Edits to an antibody Fv modelled against a bacterial dioxygenase ferredoxin subunit

The target is the ferredoxin subunit of bacterial 3-phenylpropionate/trans-cinnamate dioxygenase. The site considered here is a largely acidic surface formed by several loops and the adjoining strands.

Target sequence: MPEFEVTRVTAVQEGEARGFVVGREEIVLCKVDGEIYALQGLCSHEALPLDGGEVEDGILTCEWHGARFDVRTGAVCSPPASVALRGFDTRVDDEGRVFVTIG

Starting Fv: VH: QVQLVESGGGVVQPGRSLRLSCAASGFTFNDYNMHWVRQTTGKGLEWVAIIFRGRDIKYYADSVKGRLTISRDNSKNTLYLQMNSLRVEDTALYYCARGLLRNGRNYGAFDIWGQGTMVTVSS VL: DIQMTQSPSTLSASVGDRVTITCRASQSIDNKLAWYQQKPGKAPNLLIYKASKLHSGVPSRFSGSGSGTEFTLTISSLQPDDFATYYCQQSLLPRTFGQGTRVEIK

The predicted pose of the binder on its target:
């Protein structure tokens, strides 16, 4: 249950997916309606980075093959992906620091 | 001035190896996905490979997989293409290209290209 | 791989003409399309990305439209500097280019 400080909430903008390496995990942070969500950082289709992908209406689009995922749940919304993204618990403290639980 | 300059092209025999370099200047190299694209009169423009910013993750066109290797040295602002087991059909002008990044998003276009370096594979 | 087909292959036009170039994808690519201009002996120059977004420094006479499988590059009033070859490129992996459209003086 290790928790890692990753970034500040202000470093993640609505509409973007920001990639980080946390412990030994590739993750992306997405902001939807002010809330931070953490997902696996590699697309489940071909393990390509989700970093720099577009987030719109709570949907993350992989730039490389166009797979779409629900940011809140990691669920597949469209092909070519067929496997949901893993999600990770997040916490934002009073100073705006974003923590992610790996494990 | 944002600039990419390729070097290392030449004439080589089939089966031999060649290493291309691309020197980047005028921008933060580490922030960008980098690509190789090649051009011939017969096949036009053909994307070859990407190396992603951050982690050492790479993706190749099927025509070059297993023979060509993309790499980068962020401390030297340099992109490389190691070309092994070269074939006549690898003959092309090879461009180094920068992936377009705007407001933290990749758009899949190439906004900066080098001048290209010519590779000729012939007996 | 997604095949990109441009039409026409060659286009003859006069300065001041409205020029339209079409690019067709073999499957839907949403709006993941870019357009380039290339002059002899030079690398391609980016004109349009995301199907319709004008790249910085590109004259406003260039515009792009389309989504899905059908895309158009338009030059509203052709200038002498616009005689060149134009390529479309889809931005999924593996990235692929159209065969090119050569715009030449009538």
């Amino acid at each position: 249950m290790p928790e890692f400080e990753v970034t500040r909430v202000t470093a993640v903008q609505e509409g973007e997916a920001r990639g980080f390496v946390v412990g030994r995990e590739e993750i992306v942070l997405c902001k939807v309606d002010g809330e931070i969500y953490a997902l696996q950082g590699l697309c489940s289709h071909e393990a390509l980075p989700l970093d720099g992908g577009e987030v719109e209406d709570g949907i993350l689009t992989c730039e490389w093959h166009g797979a779409r995922f629900d940011v809140r749940t990691g669920a597949v919304c469209s092909p070519p992906a067929s496997v949901a993204l893993r999600g990770f618990d997040t916490r934002v403290d009073d100073e705006g620091r974003v923590f992610v639980t790996i494990g | 001035q944002v600039q990419l300059v390729e070097s290392g092209g030449g004439v080589v025999q089939p089966g031999r190896s060649l290493r291309l370099s691309c020197a980047a200047s005028g921008f933060t190299f580490n922030d960008y996905n980098m690509h190789w694209v090649r051009q011939t009169t017969g096949k036009g423009l053909e994307w070859v490979a990407i190396i992603f910013r951050g982690r050492d993750i790479k993706y190749y066109a099927d025509s070059v997989k297993g023979r060509l290797t993309i790499s980068r040295d962020n401390s030297k602002n340099t992109l490389y293409l190691q070309m092994n087991s070269l074939r006549v059909e690898d003959t092309a002008l090879y461009y180094c290209a920068r992936g377009l990044l705007r407001n933290g998003r990749n758009y899949g276009a190439f906004d900066i290209w080098g001048q290209g370096t010519m590779v000729t594979v012939s007996s | 791989d997604i095949q990109m087909t441009q039409s026409p292959s060659t286009l003859s036009a006069s300065v001041g003409d409205r020029v339209t170039i079409t690019c067709r994808a073999s499957q839907s690519i949403d709006n993941k399309l870019a357009w380039y201009q290339q002059k002899p002996g030079k690398a391609p120059n980016l004109l349009i990305y995301k199907a319709s977004k004008l790249h910085s420094g590109v004259p406003s006479r260039f515009s792009g439209s389309g989504s899905g499988t059908e895309f158009t590059l338009t030059i509203s009033s052709l200038q002498p500097d616009d005689f060149a070859t134009y390529y479309c490129q889809q931005s999924l992996l593996p990235r692929t280019f159209g065969q090119g459209t050569r715009v030449e003086i009538k």

All structures and binding outcomes described here come from computation, and none has been measured. Residues are numbered sequentially along each chain, not by an antibody numbering scheme. Binder residues are marked VH or VL.

In the starting model, VH I50, F52, I57 and Y59 and VL L92 and L93 cover a patch made of target L48, P49, W64 and H65. VH R53, VH R55 and VL K50 pair with target D51, E26 and E54, respectively, while CDR-H3 reaches target G15, D51, G52, E63 and W64. Each variant is made from and compared with the reference, meaning the best design so far, which is initially the starting Fv.

(1) The first variant is VH N106P/VL D30N. VH N106, in CDR-H3, hydrogen-bonds to the backbone of target D51, makes a main-chain hydrogen bond with G52 and rests against E63 and W64. VL D30, in CDR-L1, has no consistent target contact. The variant is predicted to bind worse and is dropped. It cannot be placed reliably on the target, so its contacts are unknown. Proline lacks a backbone NH and restricts the chain, which could disturb the pairing with target G52, although the VL edit may also contribute.

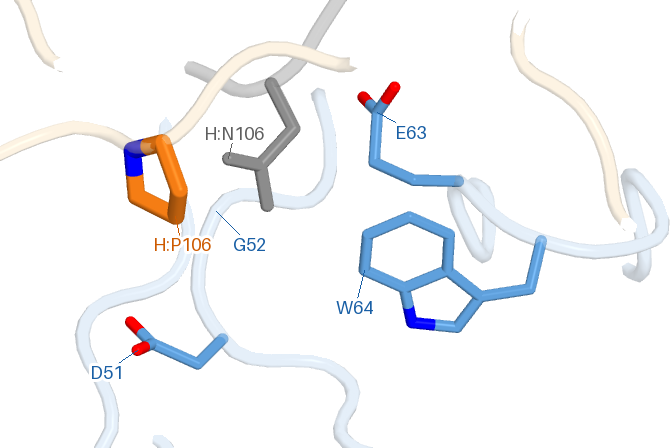
VH N106P beside target D51, G52, E63 and W64, with the old side chain in gray, the new one in orange and target residues in blue. The close-ups each come from a single predicted structure, whose polar contacts are dashed; some don't hold up in repeat predictions, and the text doesn't count them.

(2) In VH R53H/VL L92H, histidine replaces a CDR-H2 arginine that forms a salt bridge with target D51 and a CDR-L3 leucine that lies against target W64 and H65. The predicted effect is strongly negative, and the reference stands. Again the model yields no trustworthy binding geometry. Histidine is shorter than arginine and mostly uncharged, and it is more polar than leucine, so either edit could plausibly weaken its part of the interface.

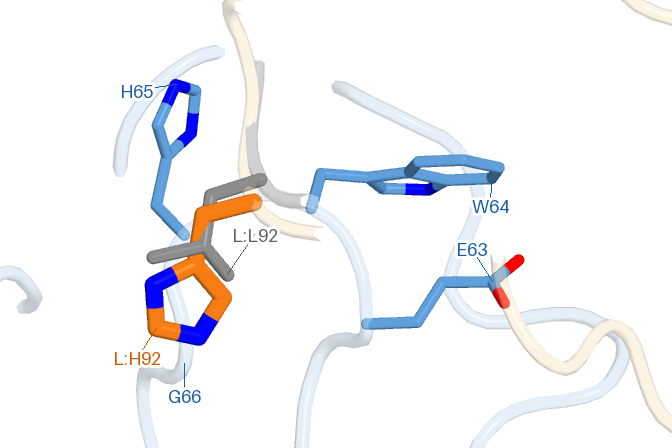
VL L92H with target E63, W64, H65 and G66.

(3) VH N106V/VL K32R returns to the asparagine that contacts target D51, G52, E63 and W64, and also changes a CDR-L1 lysine that only grazes target E63. This variant is expected to be a much stronger binder and becomes the reference. VH V106 keeps the main-chain bond to target G52 and sits against G52 and W64, while VL R32 forms salt bridges with target E54 and E63. VH R105 gives up its hydrogen bond to target G15 and comes to lie against E54, and VH Y59 loses its hydrogen bond to target E46. Valine probably suits the tryptophan surface, and the broad guanidinium group of arginine can span neighbouring carboxylates, but the gain cannot be divided between the edits.

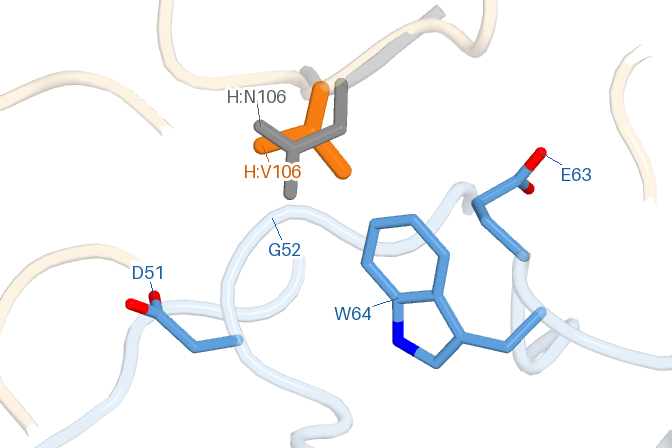
VH N106V with target D51, G52, E63 and W64.

(4) VL R32K/L93F restores the lysine in place of the arginine that bridges target E54 and E63. It also replaces a CDR-L3 leucine that lies against target W64 and H65 and forms backbone hydrogen bonds with them. The variant is inferior by the score and is not kept. VL K32 pairs with target E63 alone. VL F93 preserves the leucine's contacts and adds target L48, and VL R95 now touches W64. Since the hydrophobic contacts survive, the lost bridge to target E54 is the likelier cause, though a cost from the bulkier phenylalanine is not excluded.

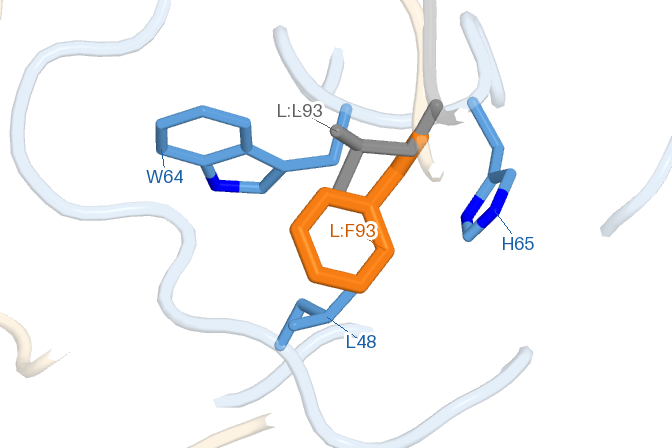
VL L93F with target L48, W64 and H65.

(5) VH N103P/VL N31D alters a CDR-H3 asparagine that just brushes target E16 and a CDR-L1 asparagine with no regular partner. The predicted effect is positive, and both edits enter the reference. VH P103 still only brushes target E16, and VL D31 makes no lasting contact, so the contacts do not explain the gain. Proline may stiffen CDR-H3 in a useful shape, but it is not tested alone.

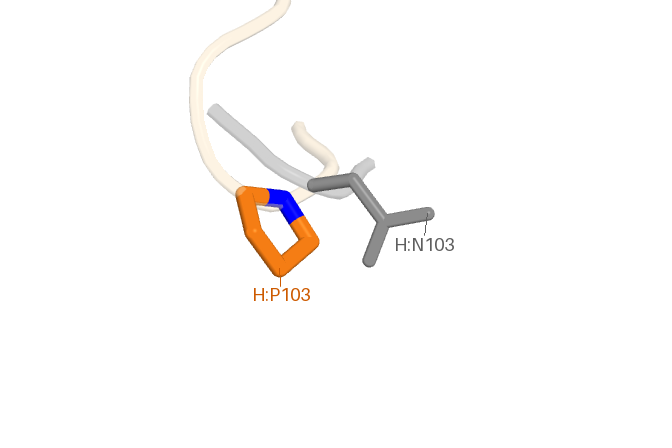
VH N103P, with no target residue near enough to be drawn.

(6) The next variant is VH I57L/VL L93D. VH I57, in CDR-H2, rests on target P49, and VL L93 covers target W64 and H65. It is expected to be a weaker binder, and neither edit is retained. VH L57 still meets target P49. VL D93 keeps the main-chain bond to target W64 and touches H65, but it no longer lies against the tryptophan or bonds to the H65 backbone. VH Y59 leaves target H65 and hydrogen-bonds to the backbone of E46. A carboxylate is probably a poor match for an aromatic patch on an already acidic surface, although the VH edit could share the cost.

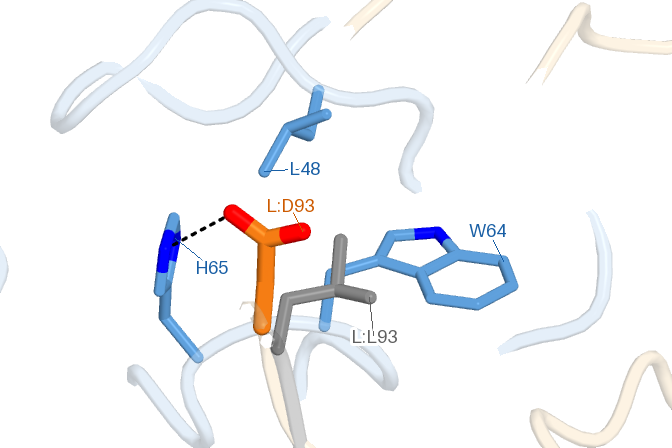
VL L93D with target L48, W64 and H65.

(7) VH R105M/VL L93T changes the same leucine over target W64 and H65, together with a CDR-H3 arginine. In the reference, VH R105 hydrogen-bonds to the backbone of target G52, lies along E54 and forms salt bridges with E54 and E63. The variant is predicted to bind far worse and is discarded. VH M105 touches target E16 and E54 without any of those polar interactions. VL T93 stays against target W64 and H65 and adds a hydrogen bond to the W64 backbone, but loses the one to H65. VH Y59 also parts from target H65, and VH V106 from W64. Methionine offers length without charge, which probably accounts for much of the loss.

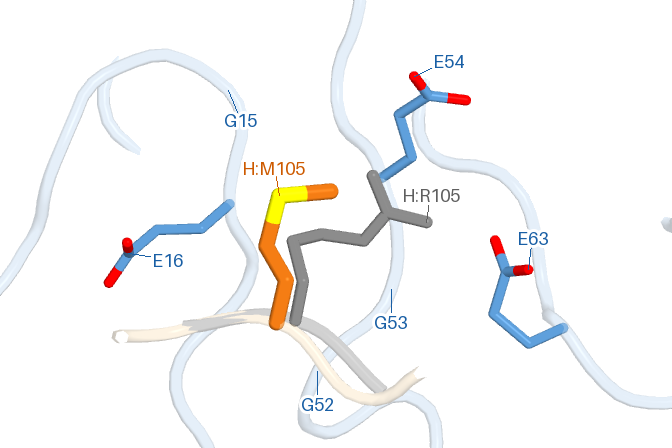
VH R105M with target G15, E16, G52, G53, E54 and E63.

(8) VH V106S is a single edit to the valine that now nestles against target G52, E63 and W64 and pairs with the G52 main chain. By the score it is markedly inferior, so valine stays. Serine retains the main-chain bond and the contact with target G52 but no longer reaches E63 or W64. The backbone bond is thus insufficient by itself, and the position appears to need enough side-chain bulk to meet the tryptophan, as both asparagine and valine do.

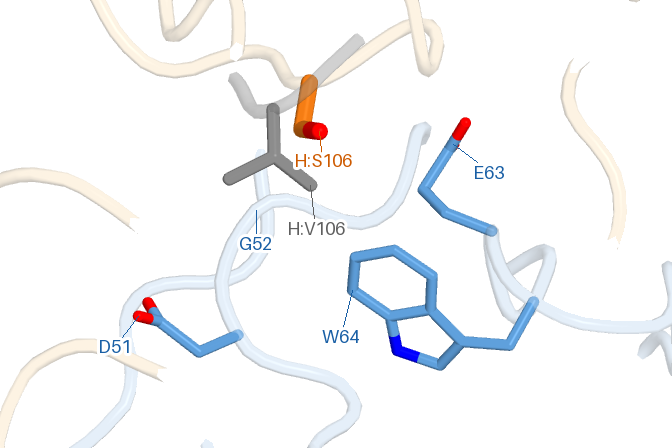
VH V106S with target D51, G52, E63 and W64.

(9) VH L101S replaces a CDR-H3 leucine that has no persistent contact with the target. The variant is predicted to bind better and is adopted as the reference. The serine makes no such contact either, but the residues after it engage the target: VH R102 forms a salt bridge with target E16, VH P103 rests against R18, and VH G104 makes a main-chain hydrogen bond with A17. The effect seems indirect, with the smaller, polar side chain letting the loop settle against this edge of the site.

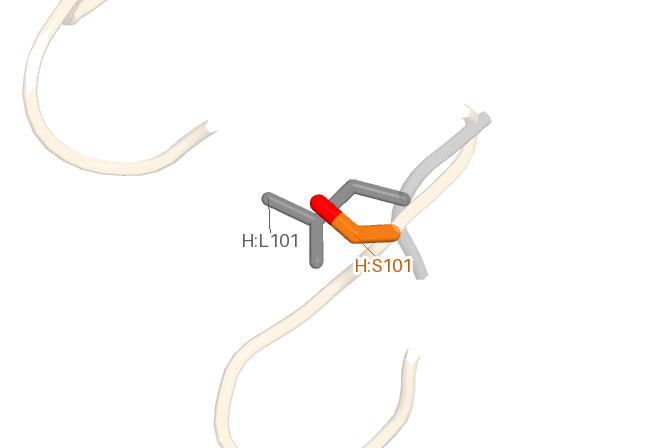
VH L101S, with no target residue close enough to be shown.

(10) VH N33Y puts an aromatic ring in place of a CDR-H1 asparagine that lightly touches target W64. The predicted effect is negative, and the asparagine is kept. The tyrosine does lie against target W64, but VH V106 loses its contact with E63. The larger side chain may crowd a region that is already well filled, so added contact with the tryptophan need not be a benefit.

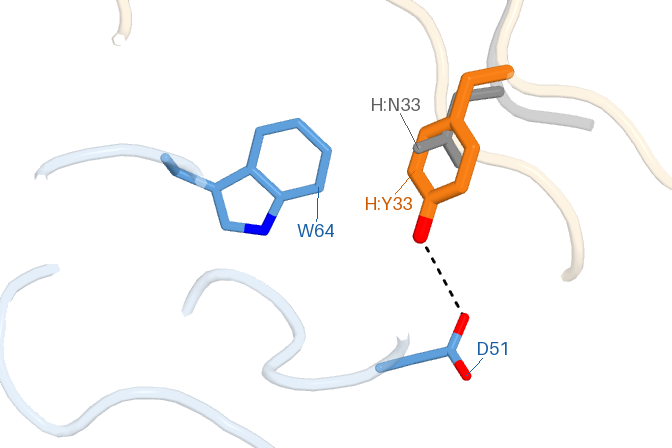
VH N33Y with target D51 and W64.

(11) VH R105T/VL L92V shortens the arginine that engages target G52, E54 and E63, along with a leucine that by now only skims target E63, W64, H65 and G66. A much weaker binder is expected, and the reference is unchanged. VH T105 makes only glancing contact with target E16 and G52, while VL V92 rests on H65. Other parts of CDR-H3 also let go, with VH P103 leaving target R18, VH G104 losing its bond to A17 and VH V106 leaving W64. The arginine may therefore hold the loop in place as well as supply charge, although the VL edit is not separated from it here.

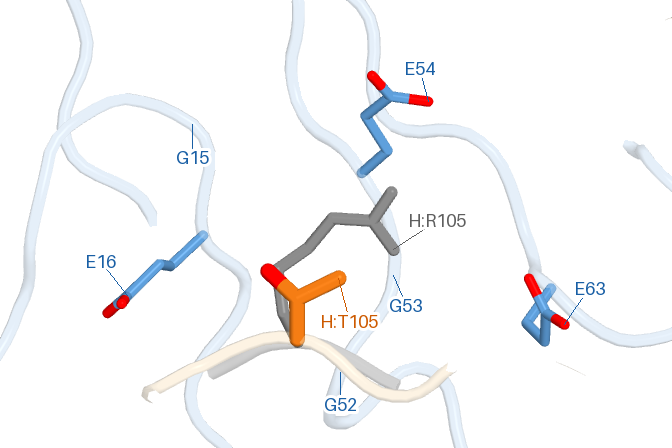
VH R105T with target G15, E16, G52, G53, E54 and E63.

(12) VL H55Q concerns a CDR-L2 histidine with no stable contact to the target. The predicted effect is neutral, and the edit is not carried forward. The glutamine likewise finds no partner. The salt bridge between VH R102 and target E16 disappears from the model, which suggests that this pairing contributes little.

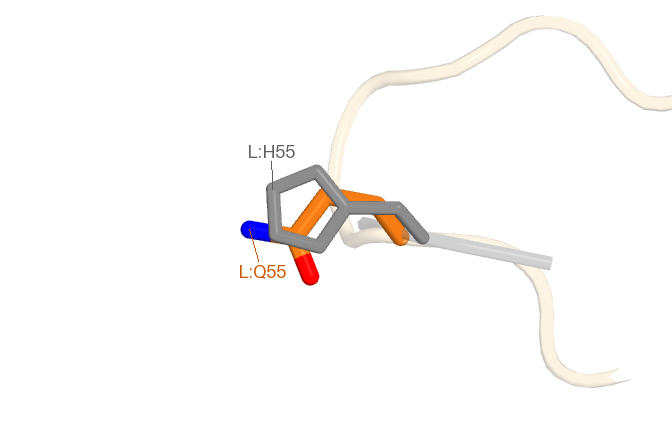
VL H55Q, with no target residue within drawing distance.

(13) VH R55S/R102I removes a CDR-H2 arginine that lies against target E26 and pairs with its charge, and the CDR-H3 arginine that pairs with target E16. The variant is about equal to the reference by the score, and the reference is retained. VH S55 and VH I102 only graze their respective glutamates. These salt bridges lie at the rim of the site, where exposure to solvent probably makes them worth little.

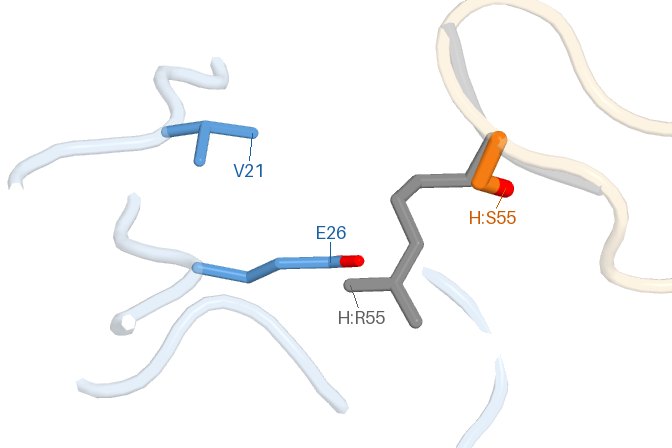
VH R55S with target V21 and E26.

(14) VH R105N changes only the arginine that bonds to the backbone of target G52 and bridges E54 and E63. The predicted effect is strongly negative, and the edit is rejected. The asparagine scarcely reaches target G52, and the CDR-H3 contacts rearrange. The main-chain bonds from VH G104 to target A17 and from VH V106 to G52 are lost, as is the contact of VH P103 with R18. VH Y107 moves against target E54, while VH R102 pairs with target D51 but comes close to the like charge of R18. This single edit isolates VH R105 and supports the inference that its reach and positive charge anchor the loop.

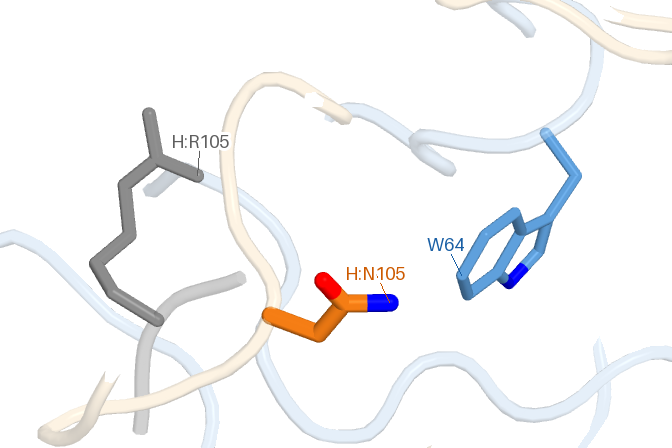
VH R105N with target W64, the old binder being superimposed on the new pose.

(15) VH I50L/R105Y combines an edit to a CDR-H2 isoleucine that rests on target W64 with another replacement of the arginine at target G52, E54 and E63. This variant is predicted to bind much worse and is set aside. VH L50 maintains the tryptophan contact. VH Y105 lies against target E16 and E54 but forms neither the salt bridges nor the bond to G52. As with methionine, a large neutral side chain appears unable to stand in for arginine, though a contribution from VH I50L remains possible.

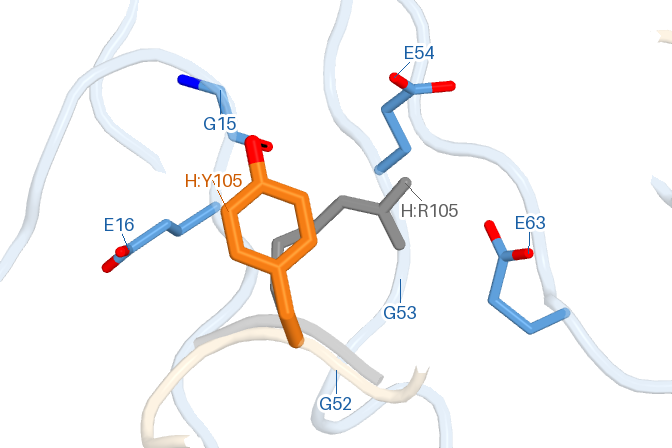
VH R105Y with target G15, E16, G52, G53, E54 and E63.

(16) VH N33E/VL D30M changes the asparagine at the edge of target W64 and a CDR-L1 aspartate that, in the present reference, forms a salt bridge with target R68. The variant is inferior by the score and is not adopted. VH E33 lies against target W64, and VL M30 trades the salt bridge for contact with target T61. The lost charge pair may be responsible. So may the larger residue at VH 33, where glutamate, like tyrosine, increases contact with the tryptophan in a variant that fares worse.

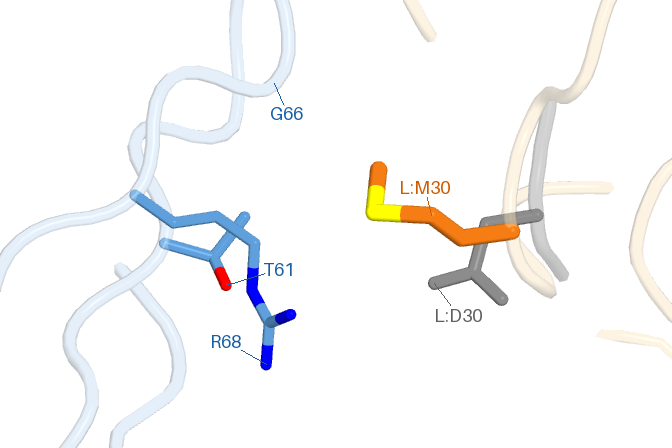
VL D30M with target T61, G66 and R68.

The best design overall is variant 9, which carries VH L101S/N103P/N106V and VL N31D/K32R. Its interface is modelled with confidence, and it is predicted to bind far better than the starting Fv.

Final Fv: VH: QVQLVESGGGVVQPGRSLRLSCAASGFTFNDYNMHWVRQTTGKGLEWVAIIFRGRDIKYYADSVKGRLTISRDNSKNTLYLQMNSLRVEDTALYYCARGLSRPGRVYGAFDIWGQGTMVTVSS VL: DIQMTQSPSTLSASVGDRVTITCRASQSIDDRLAWYQQKPGKAPNLLIYKASKLHSGVPSRFSGSGSGTEFTLTISSLQPDDFATYYCQQSLLPRTFGQGTRVEIK

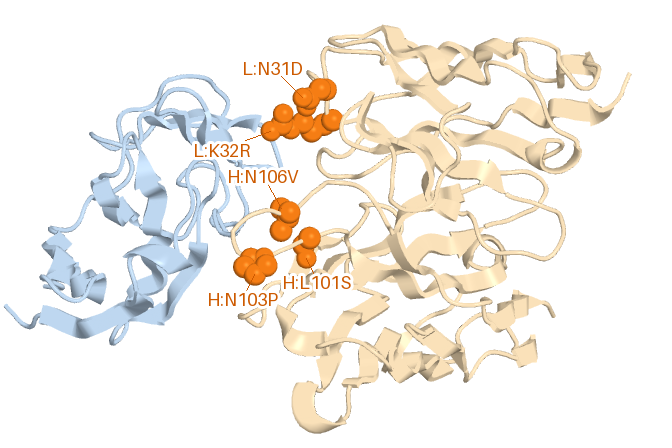
The whole final complex, with the target in pale blue, the binder in pale orange and the side chains that differ from the start as orange spheres.

For this target, the predictions favor a binder that sets positive charge against E54 and E63 and nonpolar side chains against the neighbouring W64. The best-supported needs are arginine at VH 105, where every neutral replacement tried belongs to a far poorer variant, and a compact hydrophobic residue such as valine at VH 106, with its backbone paired to target G52. Arginine at VL 32 also seems preferred, on the evidence of combined edits. VH I50, F52, I57 and Y59 and VL L93 supply the hydrophobic and aromatic cover for target L48, P49, W64 and H65. The charge pairs of VH R53 with target D51, VL K50 with E54 and VL D30 with R68 are reasonable to keep, though none is tested in isolation.

Within CDR-H3, the models favor serine over leucine at VH 101, and proline at VH 103 together with aspartate at VL 31. The rim salt bridges of VH R55 and R102 appear dispensable. The changes to avoid are loss of the arginine at VH 105, serine and probably proline at VH 106, larger side chains at VH 33, and probably polar or acidic residues at VL 93.